# Editing a minibinder against bacterial nucleoside diphosphate kinase regulator

Target, nucleoside diphosphate kinase regulator: MLTHESIVLTENDYSRLKHLLADLSRQAEGSQTGLETLEEILDLAHVVRPEKVPANTVTMNSRVLFEDVRSGEKGTVTIAYPAEADVSTRRISILSPVGAALIGEAQGAEVELPVPHGQTRRIRIVDVLYQPEAEGDFEL

Starting binder: MSEFLKGFSSIELMILASIVEDGIFKIELYISEERKSENPDEERIEIAERELKELKELREEIYDLLYN

Predicted starting complex, target first:
């Protein structure tokens, strides 16, 4: 379950994620946790033009420093489309728990990871280290 | 496996869980597509199902450590 006050997606990200959802929904039969989460993100999204997205918002291909609220430990990931996920470069799929929790959230936000047990785990966005839109990279 | 995982920080476990979930999703998609094909390869499906079970077990170990 995602904890949201606001999810902000660029028009480009929204469109591409919507196509991804449609394609994967036609192909998938089994577990659909990632797809259900993606549906929620798209339903809740406030869509903006790429040049208008706040620089501190996590967008597709953003590099994010996040913190485990319980332990205080910090880590860095890049949010990627599934075909571009790569463990060696810490590119995690948008469909994964951490990816889905971070997308569209702003620096300073605390979000809950969607885990299968009754307990929740909270992470906080410490910094958006790289956002394509802020760097003028609108074609990723 | 649990011994290997005990050296991971909570952040590393969260990232590993994300990687494992991606792997599970991809294997489930493969199995679904192969079963729909005109001539499904039963041996490859059986192998994929075994790998899927192993990944799901790893996922549970990771989540158990994250709660404790």
């Amino acid at each position: 379950m995602l904890t949201h006050e606001s999810i902000v997606l660029t028009e480009n990200d929204y469109s591409r994620l919507k196509h991804l959802l449609a394609d994967l929904s036609r192909q998938a039969e089994g577990s659909q946790t990632g797809l259900e989460t993606l549906e929620e993100i798209l339903d809740l999204a406030h869509v903006v033009r790429p040049e208008k997205v706040p620089a501190n918002t996590v967008t597709m291909n953003s590099r994010v420093l996040f913190e485990d609220v319980r332990s205080g430990e910090k880590g860095t990931v890049t949010i990627a489309y599934p075909a571009e996920a790569d463990v060696s470069t810490r590119r995690i799929s948008i469909l994964s728990p951490v990816g889905a929790a971070l997308i569209g959230e702003a620096q300073g936000a605390e979000v809950e990871l969607p885990v299968p047990h009754g307990q929740t785990r909270r992470i906080r966005i410490v910094d958006v280290l790289y956002q394509p839109e802020a760097e003028g990279d609108f074609e990723l | 496996m649990s011994e290997f995982l005990k050296g991971f920080s909570s952040i590393e476990l969260m990232i590993l869980a994300s990687i494992v979930e991606d792997g599970i999703f991809k294997i489930e998609l493969y199995i679904s597509e192969e079963r729909k094909s005109e001539n499904p390869d039963e041996e490859r499906i059986e192998i994929a199902e075994r790998e899927l079970k192993e990944l799901k077990e790893l996922r549970e170990e990771i989540y158990d450590l994250l709660y404790n």

All structures and binding outcomes here were computed, and none has been measured.

## Ile11 to Val

Changing the binder's Ile11 to Val was predicted to improve binding. On helix 2, isoleucine had rested against the target's Phe66, Asp68, Glu73 and Lys74. Valine kept these neighbours and added Gly75, perhaps because a shorter side chain settled closer to the strand. This mutant became the incumbent.

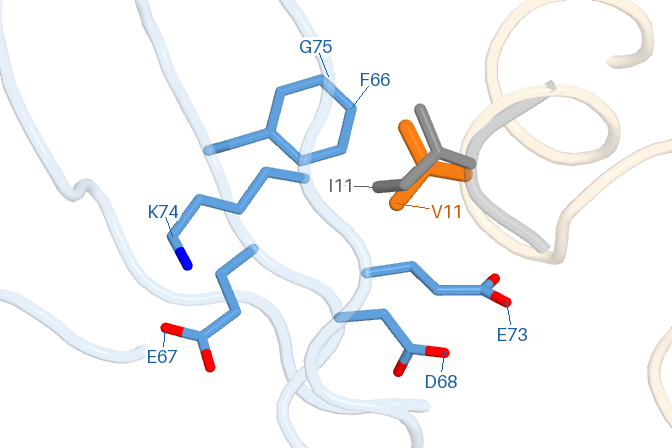
Ile11 to Val, with the old side chain gray, the new one orange, and target residues including Phe66 and Gly75 blue. In every panel, a dashed line is a polar contact in that particular model; the text follows the consensus of the predictions, so the two can differ.

## Val11 to Ile and Lys36 to Arg

The computed outcome of Val11 to Ile with Lys36 to Arg was a loss of binding. Ile11 gave up the target's Gly75, while farther along helix 2, Arg36 traded lysine's salt bridge with target Glu29 for a hydrogen bond to the Gln27 backbone. Either could have been responsible, and neither was kept.

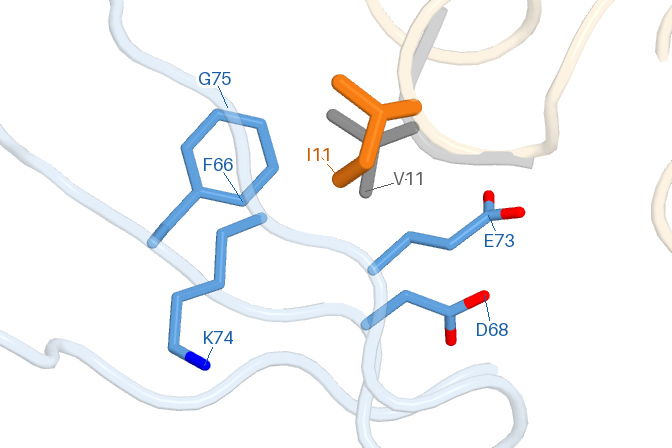
Val11 to Ile beside target Phe66, Lys74 and Gly75.

## Leu29 to Lys

Compared with the incumbent, the Leu29 to Lys mutant showed lower predicted affinity and was dropped. Leucine on helix 2 had lain against the target's Gln27 and Ala28, whereas lysine only grazed Gln27. A flexible, charged chain probably covered this patch less well.

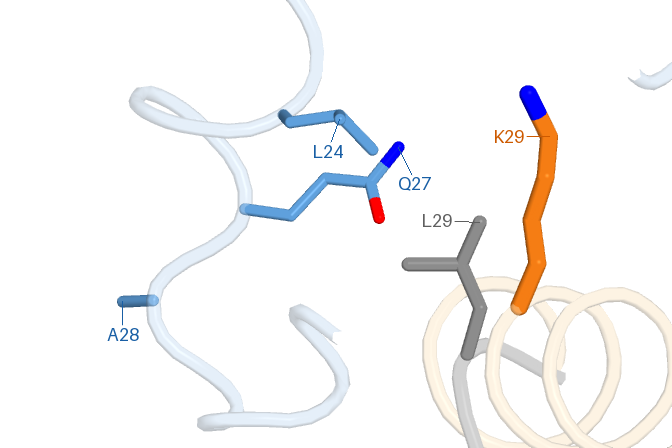
Leu29 to Lys near target Gln27 and Ala28.

## Ile19 to Val and Phe25 to Tyr

With Ile19 to Val and Phe25 to Tyr, the modelled binder appeared to bind less tightly, so the incumbent stood. Val19 still met target Val87. Tyr25, midway along helix 2, retained the target's Leu24 and Leu95 but exchanged Gln32 and Leu35 for Pro82. Its hydroxyl may have suited these greasy surroundings poorly, though neither edit was tested alone.

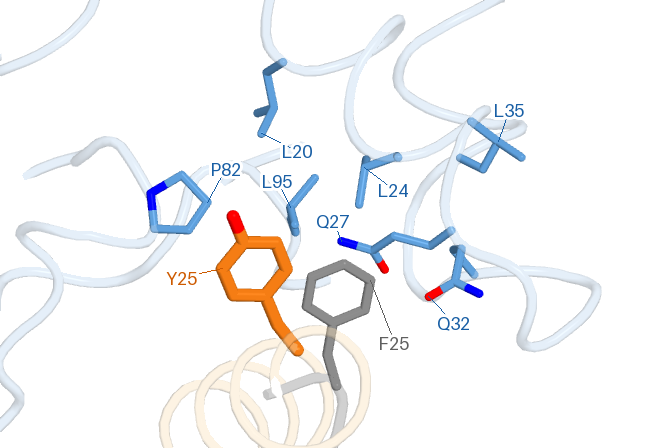
Phe25 to Tyr among target Leu24, Leu35, Pro82 and Leu95.

## Ile19 to Val and Glu28 to Tyr

Given Ile19 to Val and Glu28 to Tyr, the mutant was expected to fall short of the incumbent and was set aside. Val19 again preserved contact with target Val87, while Tyr28 leaned on target Gln32 without glutamate's hydrogen bond. Either that missing bond or valine's smaller surface could have mattered.

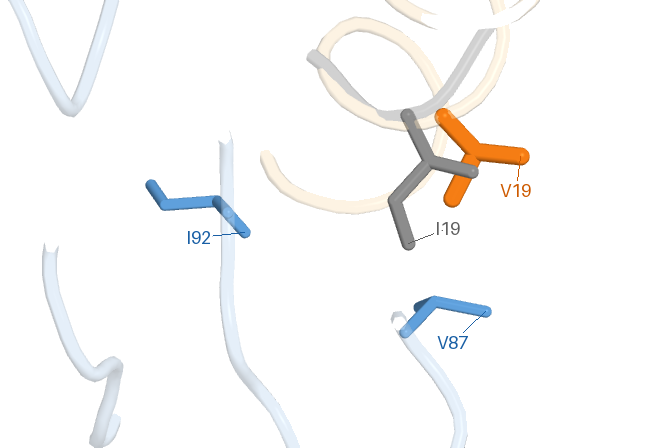
Ile19 to Val near target Val87 and Ile92.

## Ser32 to Ala

Changing Ser32 to Ala was predicted to leave binding about the same. This helix 2 serine had only skimmed the target's Gln27 and Glu29, and alanine still brushed Gln27, suggesting that the hydroxyl contributed little. The incumbent kept serine.

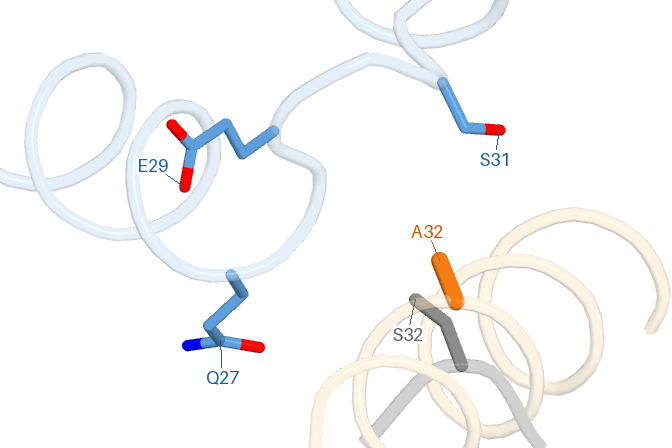
Ser32 to Ala near target Gln27 and Glu29.

## Tyr63 to Asn

The computed result of Tyr63 to Asn was weaker binding. From helix 3, tyrosine had covered the target's Val115 and Pro116, but the small, polar asparagine scarcely reached Pro116. That nonpolar loop surface seemed to favor a broad ring, and tyrosine stayed.

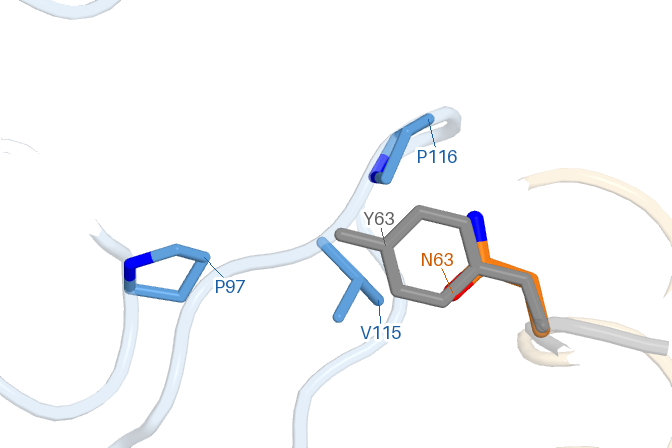
Tyr63 to Asn beside target Val115 and Pro116.

## Glu21 to Phe and Lys36 to Arg

Against the incumbent, the binder carrying Glu21 to Phe and Lys36 to Arg gained predicted affinity. Glu21 on helix 2 had touched only target Pro97, whereas phenylalanine also spread across Thr33, Gly34, Ser93, Leu95 and Ser96. Arg36 lost the salt bridge to target Glu29 but lay along Gln27 and hydrogen-bonded to its backbone. A ring plausibly suited the uncharged patch better than a carboxylate, although the edits were not separated. Both were carried forward.

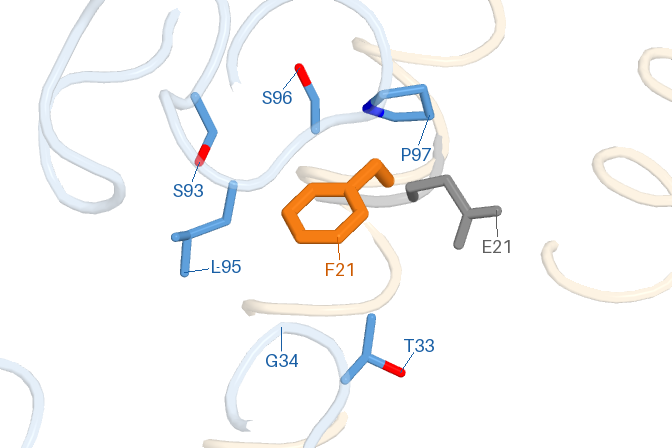
Glu21 to Phe among target Thr33, Leu95, Ser96 and Pro97.

## Lys26 to Phe and Tyr63 to Asn

With Lys26 to Phe and Tyr63 to Asn, the binder was modelled as binding less tightly, and both edits were discarded. Phe26 on helix 2 reached the target's Leu24, Pro82 and Leu95 but forfeited lysine's hydrogen bond to the Ala85 backbone. Asn63 again made only glancing contact with target Pro116. Having been unfavorable alone, it might explain the loss.

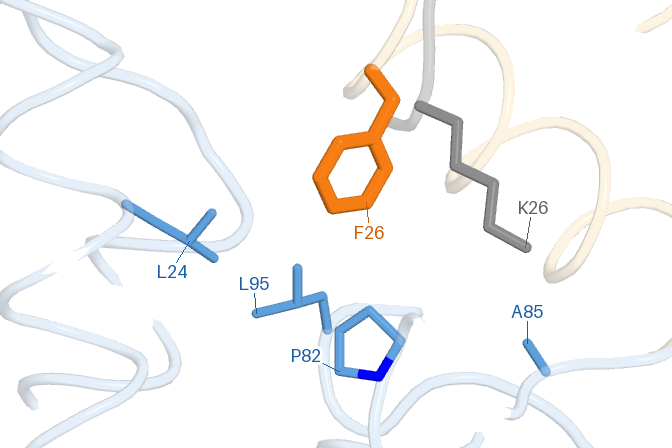
Lys26 to Phe near target Leu24, Pro82, Ala85 and Leu95.

## Ile15 to Ala and Glu28 to Arg

Given Ile15 to Ala and Glu28 to Arg, the mutant was expected to fall far short of the incumbent, which stayed. Ala15 lost isoleucine's hydrophobic contact with target Val77. Arg28 lost glutamate's hydrogen bonds to the target's Gln32 and Thr33, probably because arginine cannot replace a carboxylate as an acceptor. The large drop may have reflected loosening helix 2 at separate points.

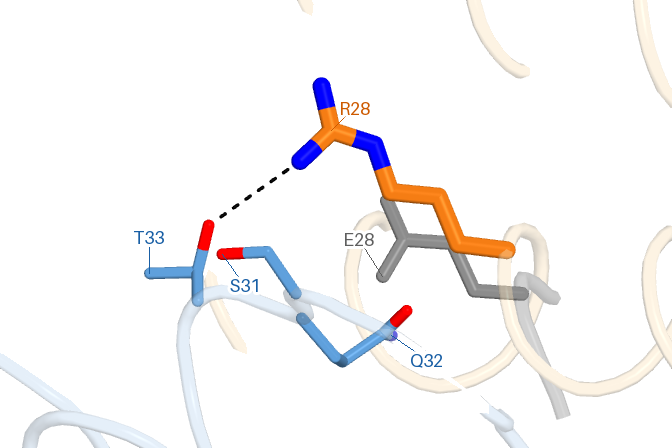
Glu28 to Arg beside target Gln32 and Thr33.

## Met14 to Ile

Replacing Met14 with Ile left predicted binding essentially unchanged, so methionine remained. Early in helix 2, isoleucine held the target's Asp68 and Leu113, released Arg121 and Ile123, and picked up Phe66. It looked like an even exchange of methionine's reach for compact, branched bulk.

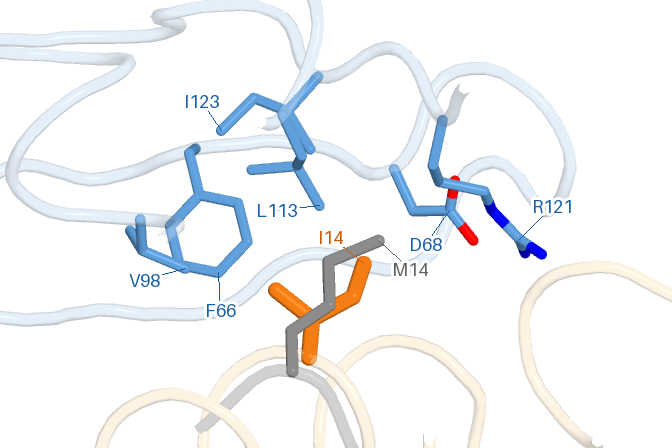
Met14 to Ile among target Phe66, Asp68, Leu113 and Arg121.

## Ser9 to Thr and Arg36 to Lys

The computed outcome of Ser9 to Thr with Arg36 to Lys was no real change, and neither was adopted. In the loop before helix 2, Thr9 touched target Glu73 without serine's hydrogen bond. Lys36 bonded to the backbone of the target's Arg26 and Gln27. Both positions seemed tolerant of conservative edits, unless opposing effects cancelled.

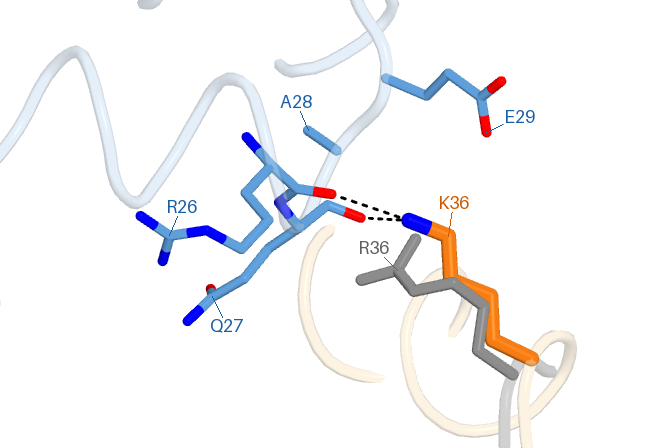
Arg36 to Lys near target Arg26 and Gln27.

## Ser10 to Tyr and Phe21 to Tyr

Relative to the incumbent, the binder with Ser10 to Tyr and Phe21 to Tyr lost predicted affinity and was not kept. Ser10 had hydrogen-bonded to the target's Asp68, Ser71 and Glu73; tyrosine, probably too bulky for that niche, lay against Arg121 instead. Tyr21 kept much of phenylalanine's footprint and added hydrogen bonds to the target backbone at Gly34 and Leu95. The contacts pointed to position 10 without proving it responsible.

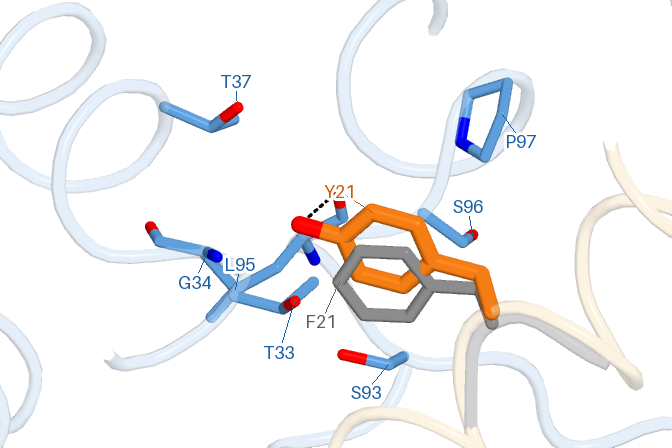
Phe21 to Tyr among target Gly34, Leu95 and Pro97.

## Phe25 to Val and Glu60 to Tyr

With Phe25 to Val and Glu60 to Tyr, predicted binding was weaker, and the incumbent held. Val25 met target Thr33 but no longer reached Leu24 and Pro82. On helix 3, Tyr60 lost glutamate's hydrogen bond to target His117 and found no lasting partner. Lost nonpolar burial and lost polar pairing could both have contributed.

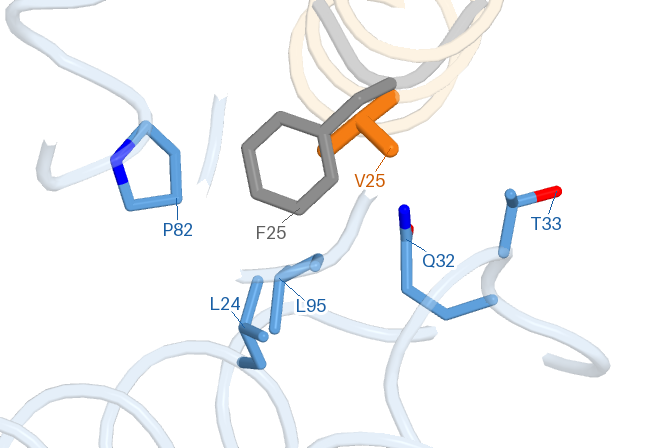
Phe25 to Val near target Leu24, Thr33 and Pro82.

## Phe21 to Thr and Glu28 to Asp

Given Phe21 to Thr and Glu28 to Asp, the mutant was expected to trail the incumbent and was dropped. Thr21 retained only target Pro97 from the ring's broad footprint. Asp28 kept the charge but fell out of contact with the target's Gln32 and Thr33. Both side chains seemed too short, though their shares of the loss were unknown.

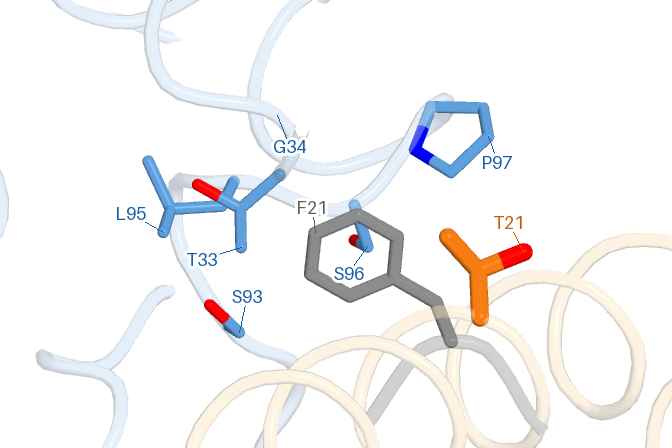
Phe21 to Thr near target Thr33, Leu95 and Pro97.

## Val11 to Ile and Met14 to Ile

Making Val11 to Ile and Met14 to Ile together was predicted to improve binding, and both were kept. Ile11 added contact with target Asp68 and, through its own backbone, a hydrogen bond to target Glu73. Ile14 and the binder's Ile15 joined it around target Phe66. Since Ile14 alone had been neutral and valine had earlier beaten Ile11, the preference at position 11 probably depended on the surrounding sequence.

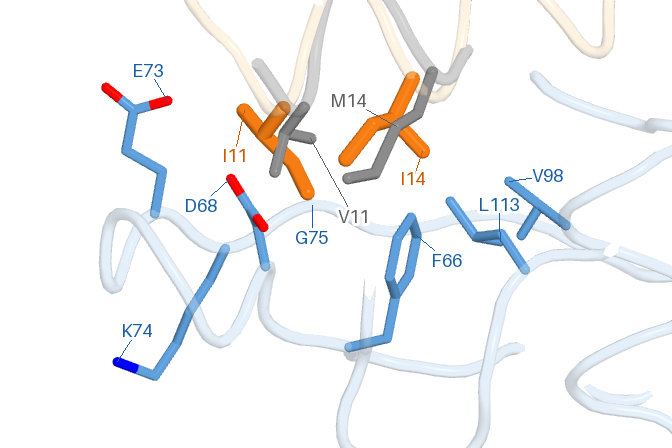
Val11 to Ile and Met14 to Ile beside target Phe66, Asp68, Glu73 and Leu113.

## The final design and what the target wants

That last mutant was the best overall, with far better predicted binding than the start. Its net edits were Met14 to Ile, Glu21 to Phe and Lys36 to Arg.

Final binder: MSEFLKGFSSIELIILASIVFDGIFKIELYISEERRSENPDEERIEIAERELKELKELREEIYDLLYN

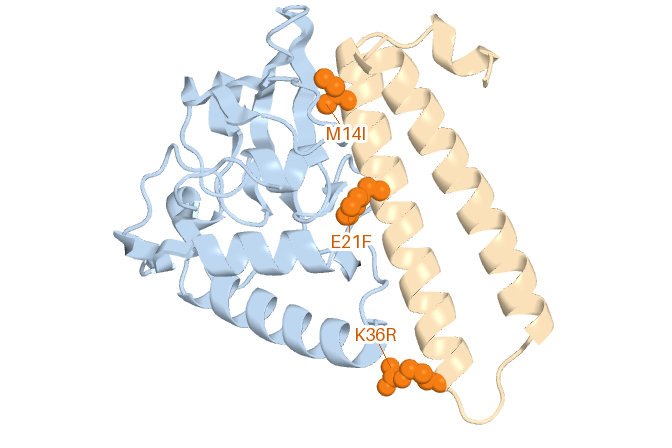
The final complex, with the target pale blue, the binder pale orange, and side chains that differ from the start as orange spheres.

The predictions favored an interface carried mainly by helix 2. Near its start, they favored a small hydrogen-bonding Ser10 facing the target's Asp68, Ser71 and Glu73, then branched hydrophobic residues at 11, 14 and 15 around target Phe66. Farther along, they favored phenylalanine at 21 and 25 beside target Leu95, and a glutamate at 28 long enough to reach the target's Gln32 and Thr33. Leucine was preferred to lysine at 29, and on helix 3, tyrosine to asparagine at 63, against target Pro116. Binder positions 9, 32 and 36 appeared more forgiving.

The predictions argued against bulk at 10, shrinking the side chains at 15, 21, 25 or 63, and replacing Glu28, even with aspartate. Apart from position 63, those warnings rest on paired edits, so they are inferences from the contacts.